A histidine on one strand of the target, a radical SAM domain protein from Thermotoga neapolitana, offered a binder both a ring to pack against and nitrogens for hydrogen bonding. Beside it lay a largely hydrophobic surface.

Target sequence: MGKMPDVLLVYPPMKKVGIADHLGLPYIAAYLREKGMSVQIVDTKLEGWSPRRAVEEISKIPAKVIGVTLPFQIYAVEVLNFISALRKKNRCAHICGWHFPHLCLS

The starting design was an 82-residue helical minibinder: SELNAFLQGVLMMFEELEEIVKEGESPEAAKFLYEMIKMAMGSDLYRQLSPKTRRRLRRRFRRAMRRLRRFLRRKGVPVPDN

Co-folded model of the target and the binder:
Amino acid sequence: MGKMPDVLLVYPPMKKVGIADHLGLPYIAAYLREKGMSVQIVDTKLEGWSPRRAVEEISKIPAKVIGVTLPFQIYAVEVLNFISALRKKNRCAHICGWHFPHLCLS
Amino acid sequence: SELNAFLQGVLMMFEELEEIVKEGESPEAAKFLYEMIKMAMGSDLYRQLSPKTRRRLRRRFRRAMRRLRRFLRRKGVPVPDN
């Protein structure tokens, strides 16, 4: 029996991303968990998935919300196309993207 | 630029707000969006916006948060006042 996460956070497929960045998906996940949400992270680059494979694998996870990070402006079109494909396959989930490279709490 | 990517993400959040309110069945999505808006308002990129742009965006964020709070209350989900 698998639990359905409230939120799935996705690091999307991007052809030429090989350099570490300061996305902080684990930071965002910890923040949302602190607010009482269950969160699962999918790193499609770590898995080595093509965009098509990523859509298929993510569709197997019955999340209520899928959040896709937009880590770099130059990949915005590629990531927006991926989000569009996710929306077509996962009509029951709300899917959005964001770009917050730094979160500063004072 | 990073500011353009930030604003693209903000526009996506506003578009999804409209879909959440229209659909009317996803308190989890509304809560997620509420918290992401709070994170955006606390971000370095938000602080780097011009004062004019930041004021305009703050008004839109505050309106969005009020709409999400109202939706969450109708669904019986506790929300903070801020």

The histidine, target H94, touched the binder's first two helices. All structures were computed, and the effect of each edit was inferred from a model's assessment of the interface, without any measurement. Each round edited the parent, the best design so far, and only an improved variant replaced it.

## Round 1: A5R + A29S

A5R + A29S was predicted to be severely damaging. In the first helix, binder A5 had rested against target Q73 and H99, while A29 in the second met target H94. The variant had no reliable docked position. Arginine may have been too bulky, or serine too polar, but the two effects could not be separated.

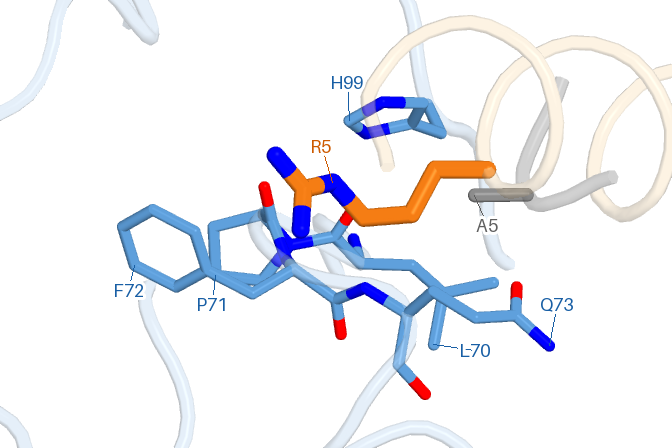
A5R near target F72, Q73 and H99, with the variant laid onto the parent's pose, the old side chain gray, the new one orange and target residues blue. Throughout, dashed lines are the polar contacts of just the one model drawn; the text follows the consensus of the predictions, so the two can differ.

## Round 2: A5P + A29V

A5P + A29V was predicted to destabilize the complex greatly. Proline kept target H99 but lost Q73, and valine reached target V65 as well as H94. Binder E25 gained a hydrogen bond to that histidine, but binder M12 left target L80 and G97, and binder A40 left target F100. Either replacement may have disturbed how the helices sat.

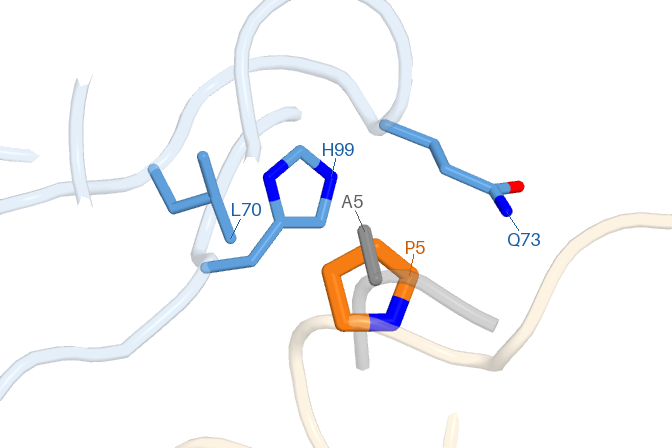
A5P beside target L70, Q73 and H99.

## Round 3: I20V + L45Q

The pair I20V + L45Q was predicted to be helpful, and both edits entered the parent. Valine packed on target H94 as isoleucine had, and glutamine, in the third helix, retained leucine's contact with target P101. Since the partners were unchanged, the contacts did not explain the gain.

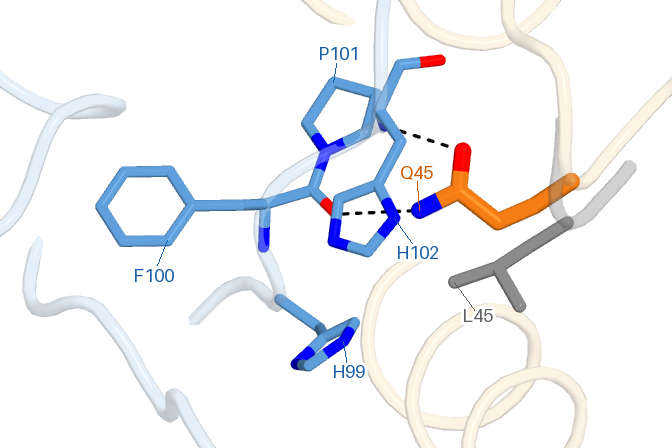
L45Q with target H99, F100, P101 and H102.

## Round 4: E23Y + E28S + K31Q

Together, E23Y + E28S + K31Q were predicted to be harmful. Tyrosine lost the hydrogen bond and packing that binder E23 had made with target H94. Serine removed a negative charge near target D6 and still touched K64. Glutamine gave up the lysine's hydrogen bond to the backbone of target K35 and only grazed M37. The lost bonds may have outweighed any relief from repulsion.

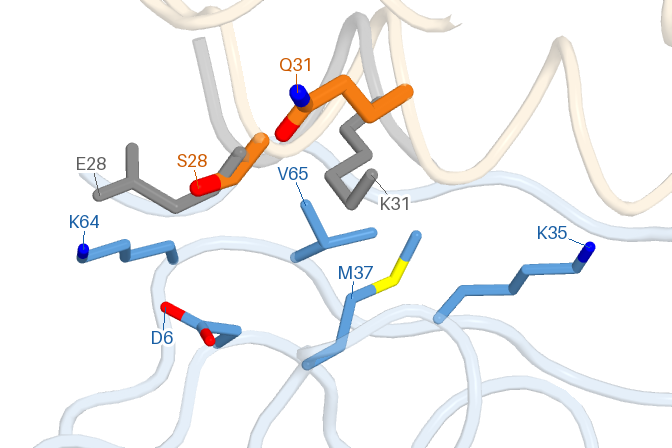
E28S and K31Q near target D6, K35, M37 and K64.

## Round 5: V20Y + M39H + S43L

Heavy damage was predicted for V20Y + M39H + S43L. Tyrosine still met target H94, although binder E23 lost its hydrogen bond there. Binder M39 had packed on target I28 and Y31, whereas histidine touched Y27 and Y31. A rigid, polar ring probably suited this patch less than a flexible, nonpolar chain. Loop position 43 made no lasting contact before or after.

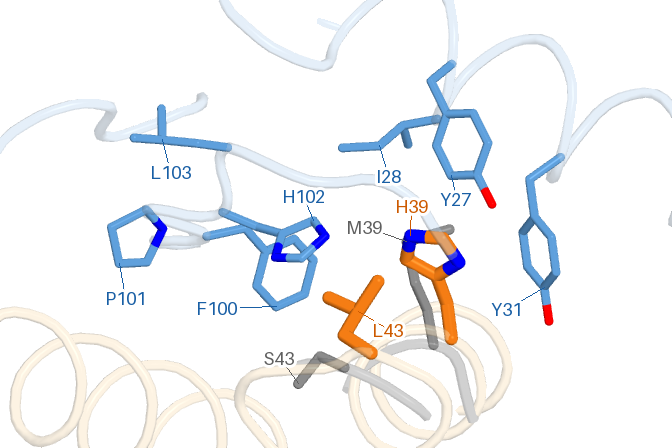
M39H and S43L near target Y27, I28, Y31 and P101.

## Round 6: E25D + A30G + A40S

E25D + A30G + A40S was predicted to stabilize the complex, and the variant became the parent. In the loop between the first two helices, aspartate formed a hydrogen bond to target H94 that the parent's glutamate had lacked, while binder E23 lost its own. G30 stayed clear of the target, and S40 just brushed target P101.

Elsewhere, binder A5, M13 and D44 gained packing on target Q73, W98 and H102, respectively. The shorter acid may have been better placed beside the histidine, but no edit could be credited alone.

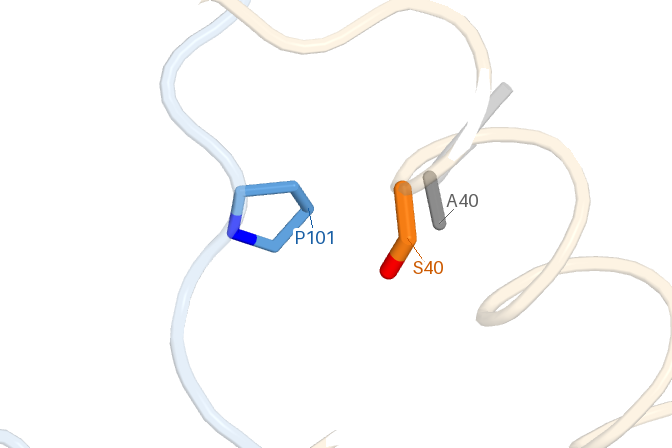
A40S beside target P101.

## Round 7: L11E + E19K

L11E + E19K was predicted to be harmless but no improvement, so the parent was retained. Binder position 11 made no stable contact with either side chain, and position 19 only skimmed target H94 whatever its charge. Lying at the margin probably let these first-helix positions accept such different chemistry.

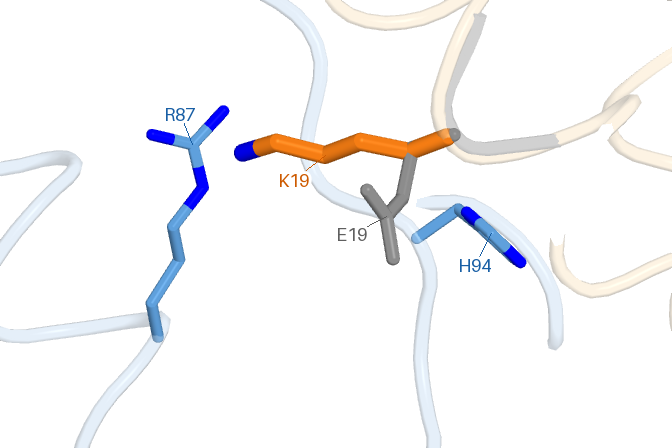
E19K near target R87 and H94.

## Round 8: N4Q + E19K

N4Q + E19K was predicted to be very harmful. Binder N4 had packed on target Q73 and hydrogen bonded to it. Glutamine, one methylene longer, did neither, and K19 was out of contact. Binder E2, Q8 and M12 also lost target H102, L70 and L80, respectively. Because E19K had been tolerated alongside L11E, N4Q was the likelier cause, suggesting that the amide's reach mattered.

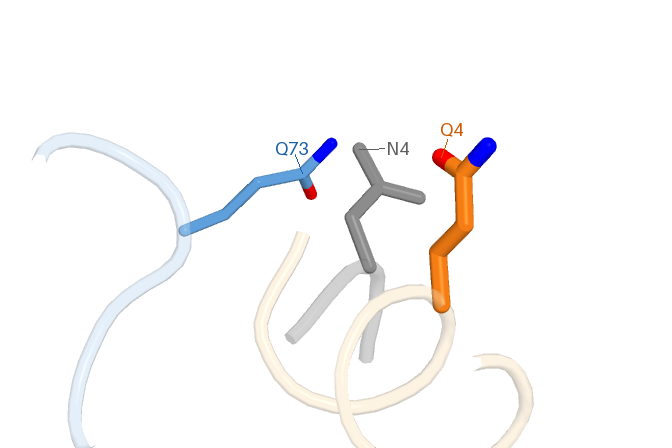
N4Q beside target Q73.

## Round 9: F6H + E19Y

F6H + E19Y was predicted to destabilize the complex. Binder F6 had packed on target H99, whereas histidine lay against P101. Tyrosine turned the glancing contact with target H94 into real packing, but binder E2 and D44 both lost their hydrogen bonds to target H102. The more polar ring at position 6 may have unsettled that loop's contacts.

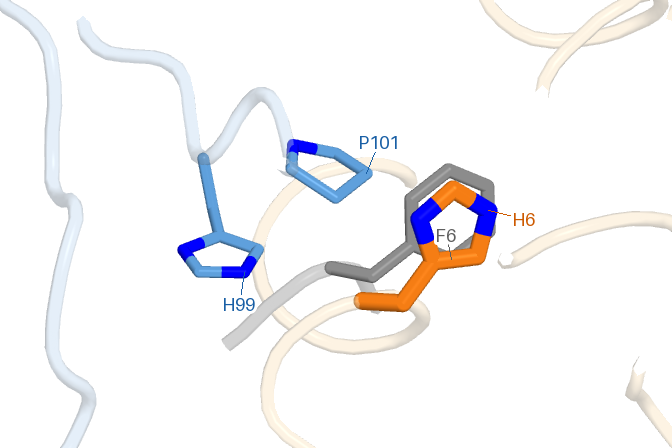
F6H with target H99 and P101.

## Round 10: E19K + M39L

The combination E19K + M39L was predicted to be damaging. Binder M39 had spanned target I28, Y31, P101 and L103. Leucine kept Y31 and L103 and picked up Y27, but lost I28 and P101, while K19 made no contact. Given the earlier tolerance of E19K, the branched leucine was the more likely culprit. Like histidine, it seemed unable to match methionine's reach.

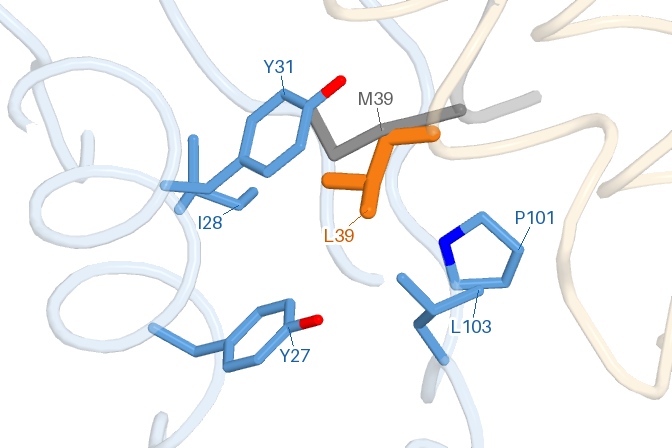
M39L among target Y27, I28, Y31, P101 and L103.

## Round 11: E2I + V20I + D44H

A large destabilization was predicted for E2I + V20I + D44H. Isoleucine could not replace the hydrogen bond from binder E2 to target H102, while I20 still packed on target H94. At binder position 44, the packing and backbone hydrogen bond moved from target H102 to C104. The whole binder shifted, perhaps because it had lost these holds on H102.

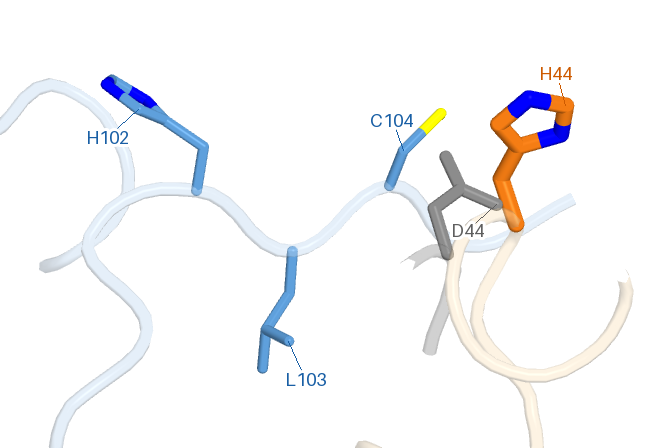
D44H along target H102, L103 and C104.

## Round 12: Q8S + E28Y

Q8S + E28Y was predicted to be strongly damaging. Serine, apparently too short, lost the contact of binder Q8 with target L70. Tyrosine kept target K64 and removed the repulsion from D6, yet the binder moved, and its N4 and A5 came away from target Q73. As with E28S, neutralizing position 28 did not rescue the variant.

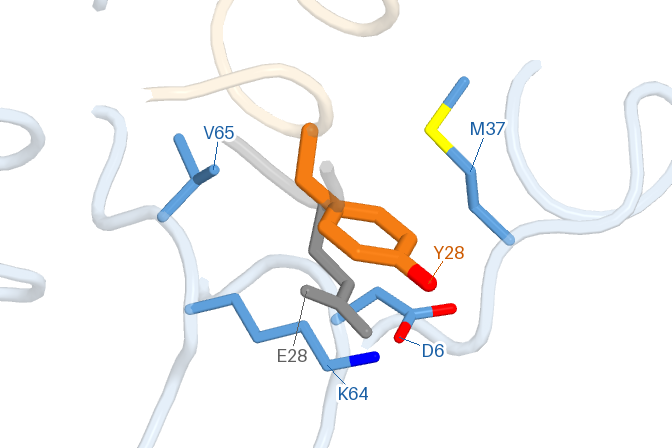
E28Y near target D6, M37, K64 and V65.

## Round 13: E2K + E28D

E2K + E28D was predicted to be harmful. Lysine lost the glutamate's hydrogen bond to target H102. Aspartate formed a salt bridge with target K64 but remained close to the like-charged D6. The new ion pair apparently did not compensate for the change at binder position 2.

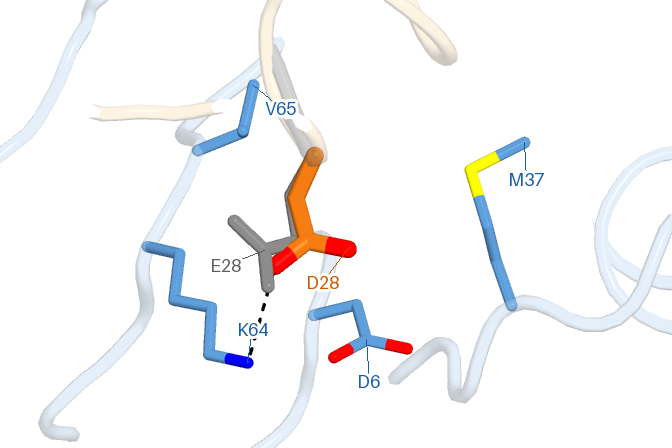
E28D near target D6, K64 and V65.

## Round 14: S1Q + F6M + M13I

S1Q + F6M + M13I was predicted to destabilize the complex severely. The backbone hydrogen bond from binder S1 to target Q73 disappeared, and methionine scarcely reached target H99, where F6 had packed. Isoleucine at position 13 kept target W98 but lost C96. Each edit thinned the first helix's contacts or those just before it, so the cost may have been shared.

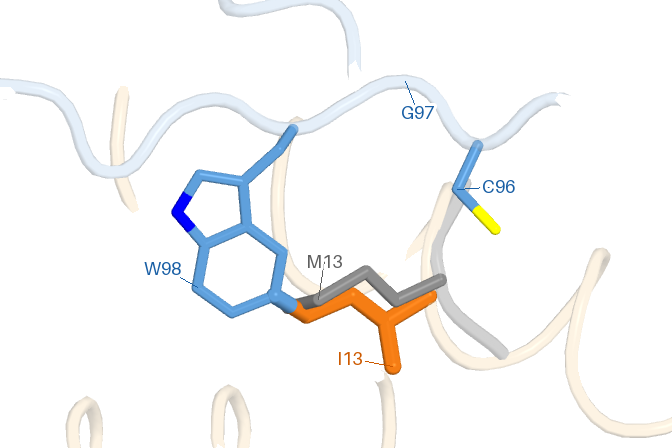
M13I against target C96, G97 and W98.

## Round 15: E2N + S26Q

Considerable harm was predicted for E2N + S26Q. The shorter, neutral asparagine lost the bond to target H102. Binder S26, in a loop, had lightly touched target K64, V65 and H94, whereas glutamine hydrogen bonded to the backbone of C92. The binder shifted and lost packing on target Q73, L70 and L80, showing that a new bond could come with a poorer overall fit.

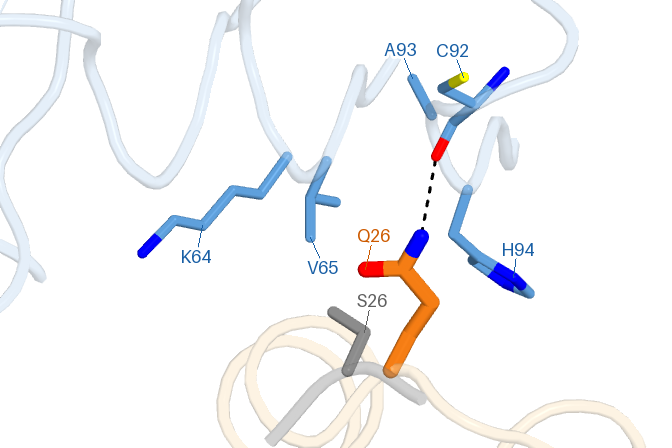
S26Q near target K64, V65, C92 and H94.

## Round 16: M12A + R67E

M12A + R67E was predicted to be damaging. Binder M12 had reached target L80 and G97, and alanine touched neither. Position 67, in the fourth helix, stayed away from the target. Lost hydrophobic packing was the simpler explanation, although the charge reversal could have affected the binder's own fold.

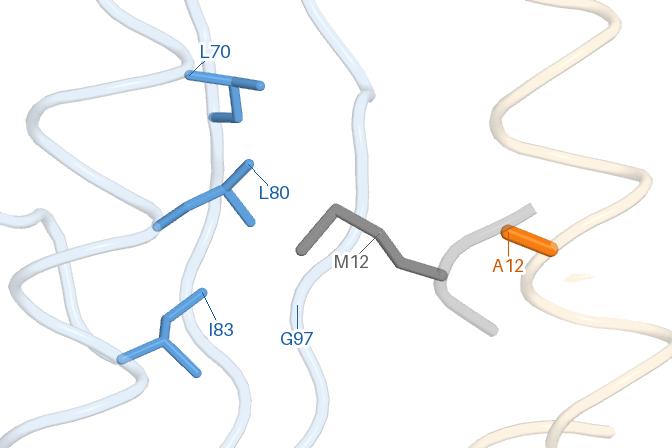
M12A facing target L70, L80, I83 and G97.

## Round 17: K31E + Y34L

The edits K31E + Y34L were predicted to be highly damaging. Binder K31 had packed on target K35 and M37. Glutamate, despite carrying the opposite charge to K35, only grazed M37, suggesting that lysine's long aliphatic stem had been useful. Position 34 had no steady contact in either form, and the local changes did not explain why the distant binder E2, N4 and A5 also lost contacts.

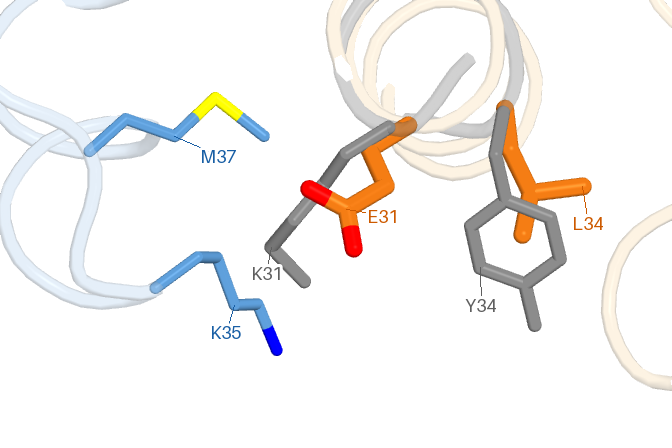
K31E and Y34L near target K35 and M37.

## Round 18: V20I + F32Q

V20I + F32Q was predicted to be extremely harmful, and no dependable pose remained. Binder F32 had filled a pocket lined by target V7, L9, L32, V65, G67, C96 and W98. Isoleucine at position 20 had docked against target H94 in the starting design, so the probable cause was replacing a large nonpolar ring with a polar amide.

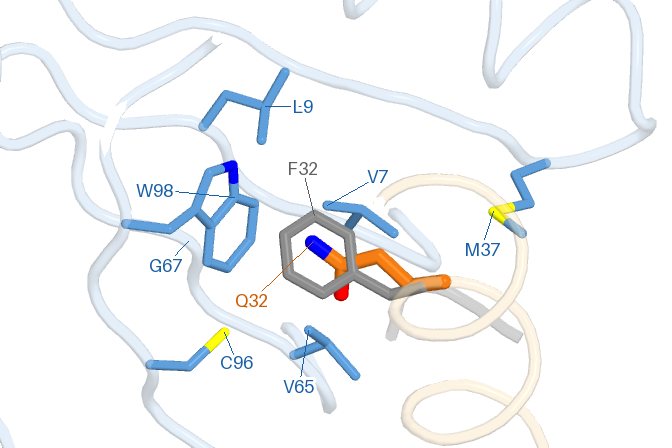
F32Q among target V7, L9, V65, C96 and W98.

## Round 19: E19Q + E35D

E19Q + E35D was predicted to destabilize the complex sharply. Position 19 still only skimmed target H94. Binder E35 had hydrogen bonded to target Y31 and packed on Y31, L32 and K35, but aspartate retained only the packing on Y31. Binder F32 also lost target C96. With the charge at position 35 unchanged, the missing methylene was the likely problem.

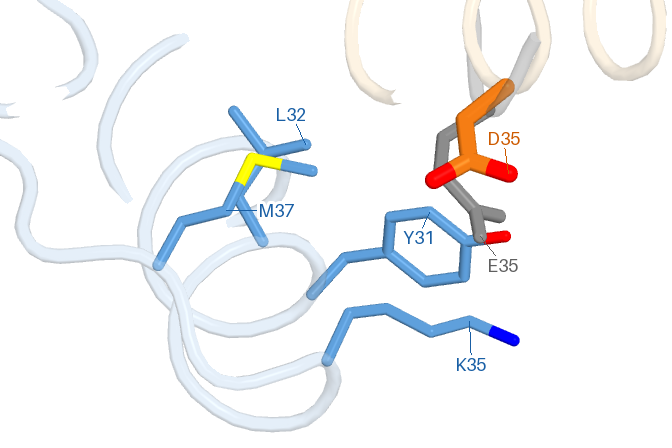
E35D beside target Y31, L32 and K35.

## What the predictions favored

The best design came from round 6 and carried I20V + E25D + A30G + A40S + L45Q. Its complex was confidently modelled and predicted to be far more stable than that of the starting design.

Final sequence: SELNAFLQGVLMMFEELEEVVKEGDSPEAGKFLYEMIKMSMGSDQYRQLSPKTRRRLRRRFRRAMRRLRRFLRRKGVPVPDN

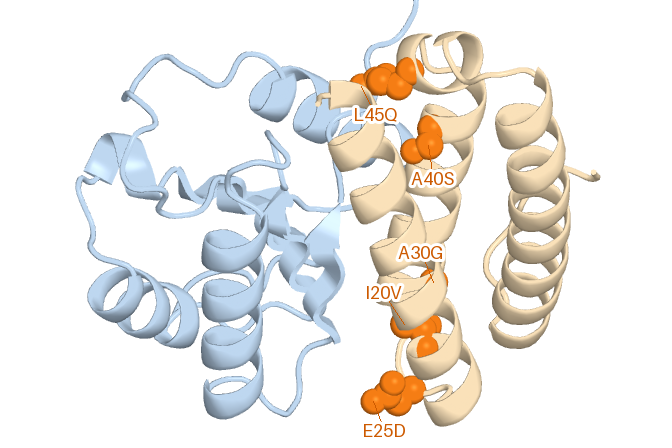
The final complex, with the target pale blue, the binder pale orange and side chains that differ from the start shown as orange spheres.

Because edits came in groups, preferences at single positions remained inferences. The predictions favored a hydrophobic center, with an aromatic ring at binder position 32 in the pocket beside target C96 and W98. Around it, flexible methionines at binder positions 12, 13, 36 and 39 reached target L80, W98, I28 and Y31.

At target H94, the favored arrangement combined small nonpolar side chains, binder V20 and A29, with hydrogen bonds from the acids D25 and E16. The latter, never edited, also formed a salt bridge with target R87. At the other end, binder S1 and N4 bonded to target Q73, while binder A5 and F6 packed on target H99. Binder E2 and the backbone of D44 held target H102, and binder Q45 bonded to the backbone of target F100 and H102.

The predictions argued against polar replacements in the hydrophobic center, against giving up the acid at binder position 2, and against shortening Q8 or M12. Even conservative edits were disfavored where reach seemed to matter: the target appeared to want asparagine over glutamine at position 4, glutamate over aspartate at 35, and methionine over leucine at 39.